The starting design is a 93-residue helical minibinder, and its target is a SnoaL-like domain-containing protein from Cytophagales. All structures and binding effects described here are computational predictions, with no experimental measurements behind them.

Target: MTTFLTGCTFVVLNPIKKFKSTKTMKTAKEIVMNYMQEVWVNRRVDAIDRYISPQTFIQHNPNLDNGREALKQFLPYLFGTIMPQGSWEVKRVIAENDLVVVHSLAVAASGHRGTAVVDIFRVDDNQIVEHWDLSHEVPDTTRSGNPIV

Starting design: MKTAAEQRRAIDEALAQVEKLIEIVERRPDDAPNEEVRRILEILAEVLRSVRDNGNLDDPANRSHLRALIGFFVMFASDPESKRLVRLLRRLL

The two are predicted to dock like this:
């Protein structure tokens, strides 16, 4: 497997590969954190095109279709109709290789307890390509007294 | 494959559950999470009545709208009566 080590692996000398690699190298964690901040926290739905692959977005939420276009149709309704006064706060982000887990508090309106949300994303070639989620209503109290977020 | 009659009965069952949940929410008007849930329930009732009366649940736009409403609803409601509504709605779709 030395073919790349000969003329075909002129990494420094290939201007086209260099031009493509001037694209900022980002970790899966950084990509997902920026996505959550721009789209979910700041409600910039158009930013989806910057983070989610146009070719592949495998959706595991039982209520959403595959593809970033389904999400782009869903979010304006969520932000504008369902939770116009709501907020999305990222609490914890954990990443391993191409998988990123985001723990968030979603609040539909000021003063409400909200919902704990766990999102899992897979990143491939600097793009989000797959999504799972789970959620749990924030209760009035917990047995331990510790909040679920 | 559901017949038109089976589909209408399933819609009626889901609508009855929505109306039940609205009554539950209205009995407890000061409960903090209720307003968003009530808003979603009222929209659900309106959409369900429309697709029932017009016979157009199979229209992709109506199915997509109901799926979105389920997605919003499960974010804010997880009690047993709400879970029953989710099951009924998922059976329609």
């Amino acid at each position: 497997m030395t073919t790349f080590l000969t003329g075909c692996t002129f990494v420094v000398l290939n201007p086209i590969k260099k031009f493509k690699s001037t694209k900022t190298m980002k970790t899966a964690k950084e990509i997902v954190m920026n996505y959550m901040q721009e789209v979910w926290v700041n409600r910039r739905v158009d930013a989806i095109d910057r983070y989610i692959s146009p070719q592949t977005f495998i959706q595991h939420n039982p209520n959403l279709d595959n593809g970033r276009e389904a999400l782009k149709q869903f979010l304006p309704y969520l932000f504008g109709t369902i939770m116009p006064q709501g907020s999305w706060e990222v609490k914890r982000v954990i990443a391993e290789n191409d998988l990123v887990v985001v723990h968030s508090l979603a609040v539909a309106a000021s003063g409400h307890r909200g919902t704990a949300v766990v999102d899992i994303f897979r990143v491939d070639d600097n793009q989000i390509v797959e999504h799972w989620d789970l959620s749990h209503e924030v209760p009035d109290t917990t047995r331990s007294g510790n909040p679920i977020v | 494959m559901k017949t038109a009659a089976e589909q209408r009965r399933a819609i009626d069952e889901a609508l009855a559950q929505v109306e039940k949940l609205i009554e539950i929410v209205e009995r407890r008007p000061d409960d903090a999470p209720n307003e968003e849930v009530r808003r979603i329930l009222e929209i659900l009732a309106e959409v369900l009545r429309s697709v029932r009366d017009n016979g157009n649940l199979d229209d992709p736009a109506n199915r997509s709208h109901l799926r979105a409403l389920i997605g919003f609803f499960v974010m804010f409601a997880s009690d047993p009566e709400s879970k029953r509504l989710v099951r009924l709605l998922r059976r329609l779709l």

The binder's third helix makes most of the contact. Its His65 and Leu69 rest on target Tyr77, Ala68 on Phe74, Phe72 on Phe74 and Leu78, Ile70 on Asn63, Met75 on Trp88, and Phe76 on Ala108. From the second helix, Glu35 and Glu36 meet target His112, while Arg39, Ile40 and Ile43 cover target Thr81 and Ile82. Arg90, on the fourth helix, hydrogen-bonds to target Asn63. This design is the current lead, and every mutation is in the binder.

## Candidate 1

Glu36→Tyr + Arg67→Lys + Phe76→Leu weakens the modelled interaction. In the lead, Glu36 hydrogen-bonds to target His112 and shares target Ala108 with Phe76, while Arg67 only grazes target Asn63. The candidate has no reliable predicted placement, so its contacts are unknown. Changing both partners of Ala108 may unsettle that edge.

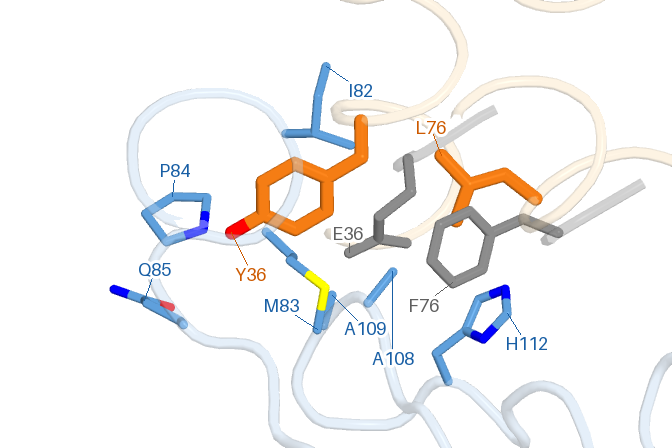
Glu36→Tyr and Phe76→Leu near target Ala108 and His112, with old side chains gray, new ones orange and target residues blue. Dashes in these pictures mark polar contacts in a single prediction; only those that persist from model to model count as bonds in the text.

## Candidate 2

The modelled interaction gets weaker with Ala32→Pro + Phe72→Tyr + Lys83→Gln. Ala32 only brushes target His112 and Lys83 has no steady partner, but Phe72 lies against target Phe74 and Leu78. A hydroxyl could be costly in that nonpolar patch, and proline restricts the backbone. With the binding geometry uncertain, neither explanation can be confirmed.

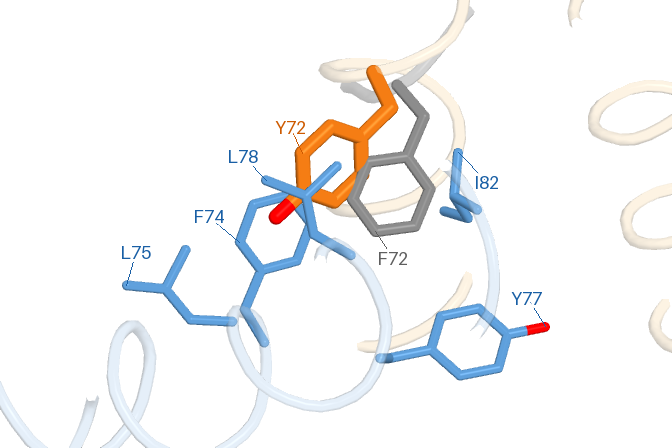
Phe72→Tyr beside target Phe74, Tyr77, Leu78 and Ile82.

## Candidate 3

Ala68→Lys + Phe72→Trp gives a weaker modelled interaction. Both original residues touch target Phe74, and both replacements are larger. Crowding is plausible, as is the cost of burying lysine's charge, though the prediction settles on no dependable arrangement.

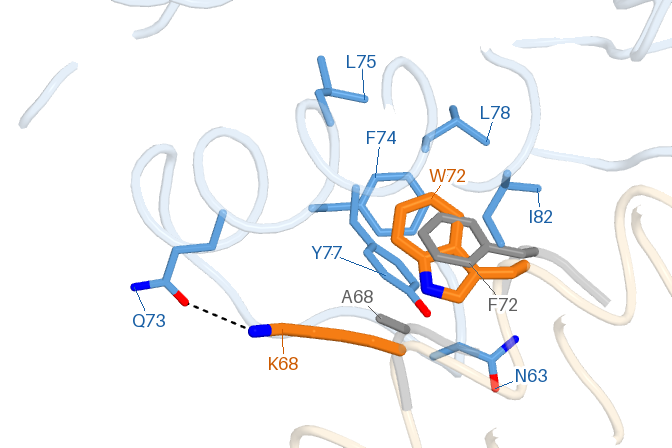
Phe72→Trp and Ala68→Lys around target Phe74, Tyr77 and Leu78.

## Candidate 4

With Leu69→Val + Phe72→Ile + Phe76→His, the modelled interaction weakens. The original side chains cover target Tyr77, the Phe74 and Leu78 pair, and Ala108, respectively. Valine and isoleucine reach less far and suit a helix less well than leucine, which may loosen the packing. How this candidate sits is unresolved.

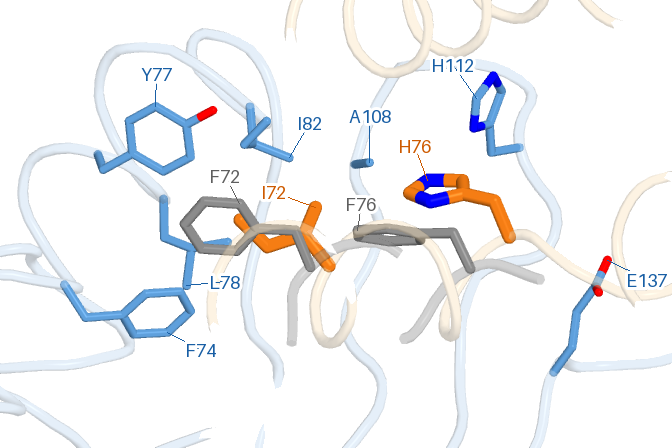
Phe72→Ile and Phe76→His with target Phe74, Leu78, Ala108 and His112.

## Candidate 5

Arg67→Asn + Ile70→Gln + Met75→Gln makes the modelled interaction weaker. In the lead, Ile70 leans on target Asn63, which Arg67 just reaches. Met75 packs against target Trp88 and bonds through its backbone to target Thr115. No trustworthy complex emerges, but an amide is probably a poorer partner for the tryptophan ring than methionine's nonpolar chain.

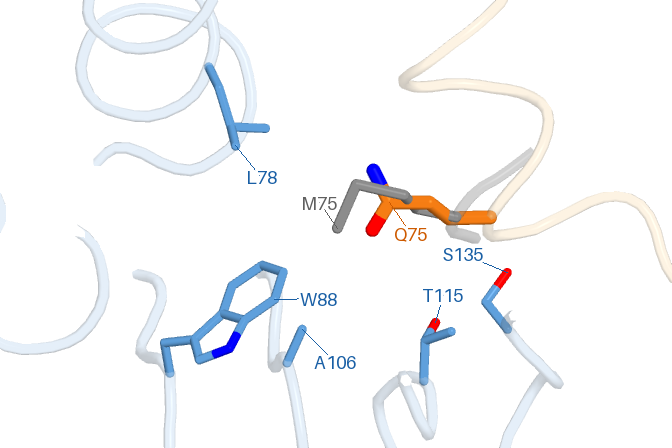
Met75→Gln, laid onto the earlier design's pose, near target Trp88 and Thr115.

## Candidate 6

A weaker modelled interaction follows from Ala32→Asn + Phe72→Met + Phe76→Tyr. Methionine replaces the rigid ring against target Phe74 and Leu78 with a flexible chain, and tyrosine adds a hydroxyl to the ring beside target Ala108. Ala32 has little contact to lose. The placement is uncertain, and the effects cannot be separated.

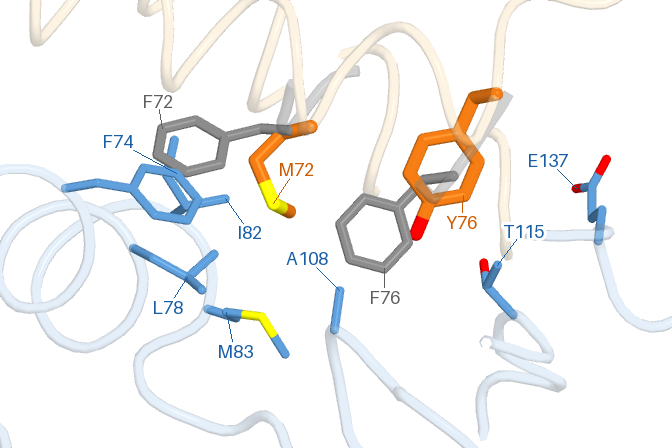
Phe72→Met and Phe76→Tyr among target Phe74, Leu78, Ile82 and Ala108.

## Candidate 7

Ala16→Glu leaves the modelled interaction essentially unchanged. Neither residue at this first-helix position makes steady contact with the target, which probably explains why the charge is tolerated. The mutation is not kept.

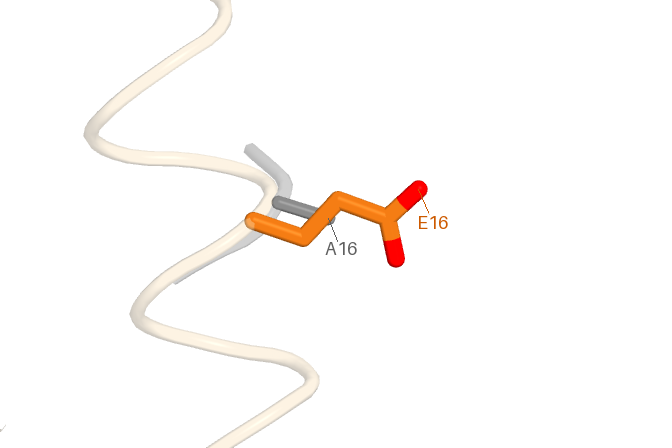
Ala16→Glu, with no target residue close enough to be drawn.

## Candidate 8

Phe72→Arg on its own weakens the modelled interaction. The ring against target Phe74 and Leu78 gives way to a charged group, and the binder can no longer be placed with confidence. This isolates position 72 as important. Together with the earlier substitutions, it suggests that the patch prefers phenylalanine's shape as well as its nonpolar character.

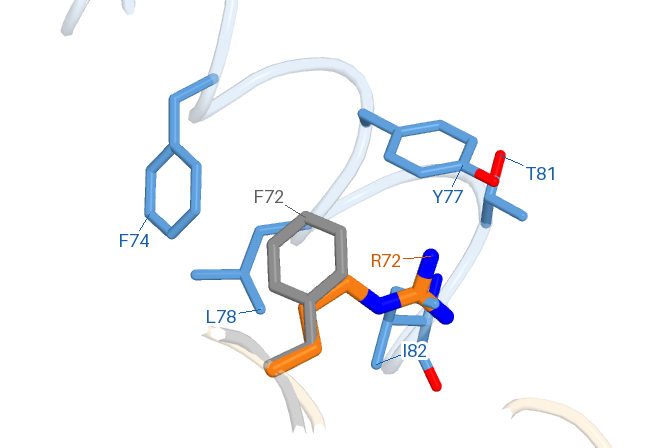
Phe72→Arg, laid onto the earlier design's pose, facing target Phe74, Leu78 and Ile82.

## Candidate 9

The modelled interaction holds about level with Pro33→Arg + Phe76→Asn. Pro33 only skims target Arg113 and Glu137, whereas Arg33 forms a salt bridge with Glu137 and packs on target His112. Asn76 trades the Ala108 contact for a hydrogen bond to His112, and binder Arg39 gains one to the target Thr81 backbone.

Losses may offset these gains: binder Glu36 gives up its His112 bond and Ala108 contact, and Phe72 leaves target Phe74. The starting design remains the lead.

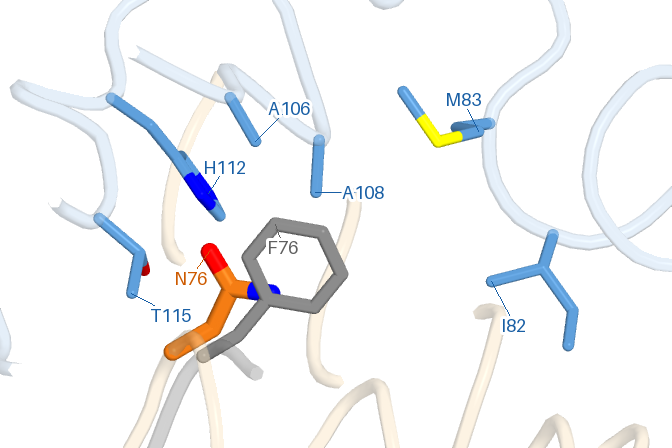
Phe76→Asn near target Ala108, His112 and Thr115.

## Candidate 10

Pro33→Glu + Phe76→Asn + Arg90→Gln strengthens the modelled interaction. Glu33 packs on target His112, Asn76 only lightly touches target Ala108, Thr115 and Glu137, and Gln90 preserves the hydrogen bond to target Asn63. Binder Glu36 shifts to target Ala109, while Arg39 and Ser64 gain bonds to the backbone of target Thr81 and Gln73, respectively.

Candidate 9 shares Asn76 and the same lost contacts, so the difference points to position 33, position 90 or both. Glutamate may suit the neighborhood of target Arg113 better than another positive charge. All three mutations enter the current lead.

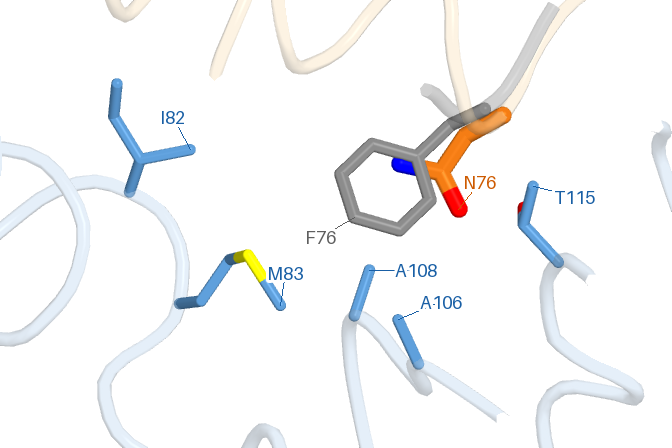
Phe76→Asn beside target Ala106, Ala108 and Thr115.

## Candidate 11

The modelled interaction becomes much weaker with Glu36→Asp + Ser64→Gln. In the lead, Glu36 rests on target Ala109 and His112, and Ser64 hydrogen-bonds to the backbone of target Gln73 and Phe74. Aspartate may fall short, while glutamine may be too long for such a close approach. No credible binding geometry is available to distinguish these ideas.

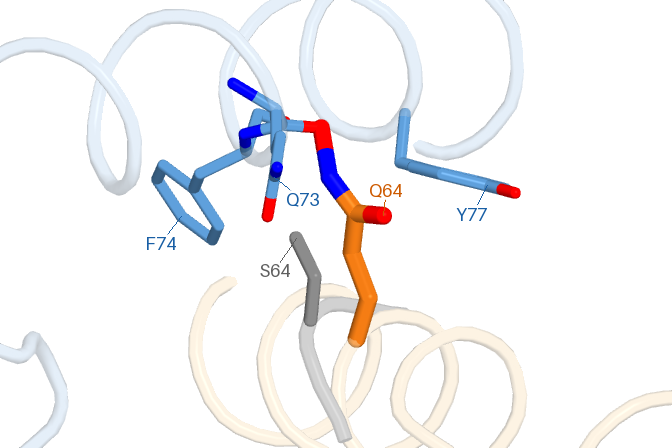
Ser64→Gln next to target Gln73, Phe74 and Tyr77.

## Candidate 12

Arg67→Asp + Ser78→Arg + Gln90→Ser sharply weakens the modelled interaction. In the current lead, Arg67 forms a salt bridge with target Asp65 and bonds to the target Asn63 backbone. Ser78 hydrogen-bonds to target Glu137, and Gln90 to Asn63. The new contacts are uncertain, but Asp67 would be expected to repel Asp65, and Ser90 may not reach its partner.

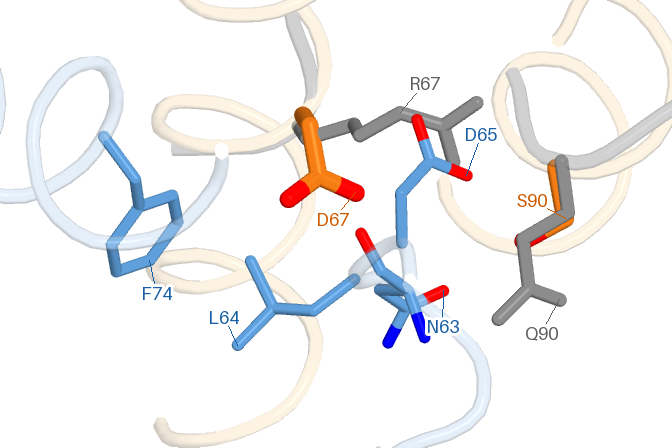
Arg67→Asp and Gln90→Ser, laid onto the earlier design's pose, near target Asn63 and Asp65.

## Candidate 13

His65→Lys makes the modelled interaction stronger. Both side chains pack on target Tyr77. Binder Ser64 swaps its backbone partners for the side chain of target Gln73, and Arg67 loses contact with target Phe74. Lysine can lay its carbon chain and positive charge against an aromatic ring, which may help, although the contacts alone do not explain the gain. This becomes the current lead.

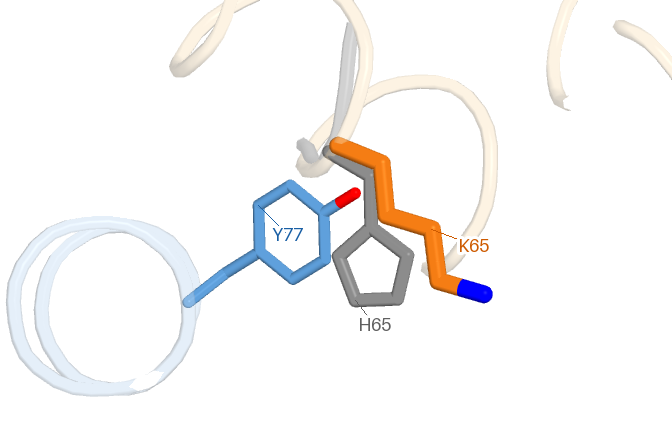
His65→Lys against target Tyr77.

## Candidate 14

With Arg27→Ala + Gly71→Gln, the modelled interaction strengthens. Position 27 has no steady target contact before or after. Gly71 has none either, but Gln71 hydrogen-bonds to target Asn61 and packs on target Phe74. Filling this space, with a residue that also suits a helix better, is the likely benefit, though it is not tested alone. Both mutations carry forward.

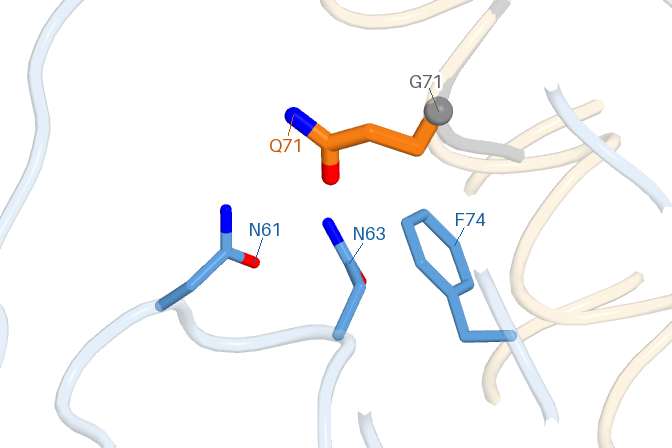
Gly71→Gln with target Asn61, Asn63 and Phe74.

## Candidate 15

Phe72→Met + Asn76→His + Ser78→Pro yields a weaker modelled interaction. Met72 retains the contact with target Ile82 that Phe72 has in the lead. His76 keeps the lead's hydrogen bond to target Thr115 and adds packing on target Ala106 and Ala108. Pro78 touches target Glu137 but cannot supply serine's hydrogen bond. Binder Ile40 also loses target Ile82, and Ser64 loses its bond to target Gln73. These losses may outweigh the added packing, and the lead stands.

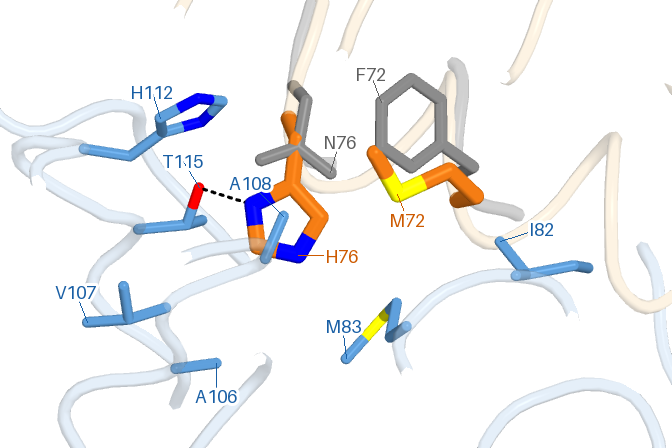
Asn76→His and Phe72→Met near target Ile82, Ala106, Ala108 and Thr115.

## The resulting design

Candidate 14 is the best overall, combining Arg27→Ala + Pro33→Glu + His65→Lys + Gly71→Gln + Phe76→Asn + Arg90→Gln. Its modelled interaction is far stronger than the starting design's, and its interface is confidently predicted.

Final design: MKTAAEQRRAIDEALAQVEKLIEIVEARPDDAENEEVRRILEILAEVLRSVRDNGNLDDPANRSKLRALIQFFVMNASDPESKRLVRLLQRLL

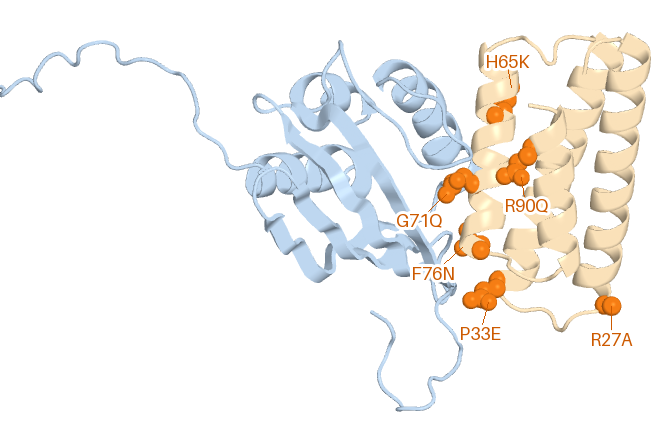
The whole final complex, with the target pale blue, the binder pale orange and side chains that differ from the start as orange spheres.

## What this target wants

The predictions favor a nonpolar center over target Phe74, Tyr77, Leu78, Ile82 and Trp88. The binder supplies it with small Ala68, aliphatic Leu69 and Ile40, aromatic Phe72 and flexible Met75. At its border, Lys65 is preferred to histidine against Tyr77.

Around this center, they favor polar side chains of matching length and charge. Binder Glu33 pairs with target Arg113, and Arg67 with Asp65. Hydrogen bonds link binder Ser64 to target Gln73, Gln71 to Asn61, Asn76 to Thr115, Ser78 to Glu137, Gln90 to Asn63, and Arg39 to the Thr81 and Ile82 backbone.

The predictions argue most directly against replacing Phe72, especially with a charged residue. On evidence from combined mutations only, they also disfavor enlarging binder positions 64 or 68, shortening 36, making 67 acidic or 75 polar, and removing the hydroxyl at 78.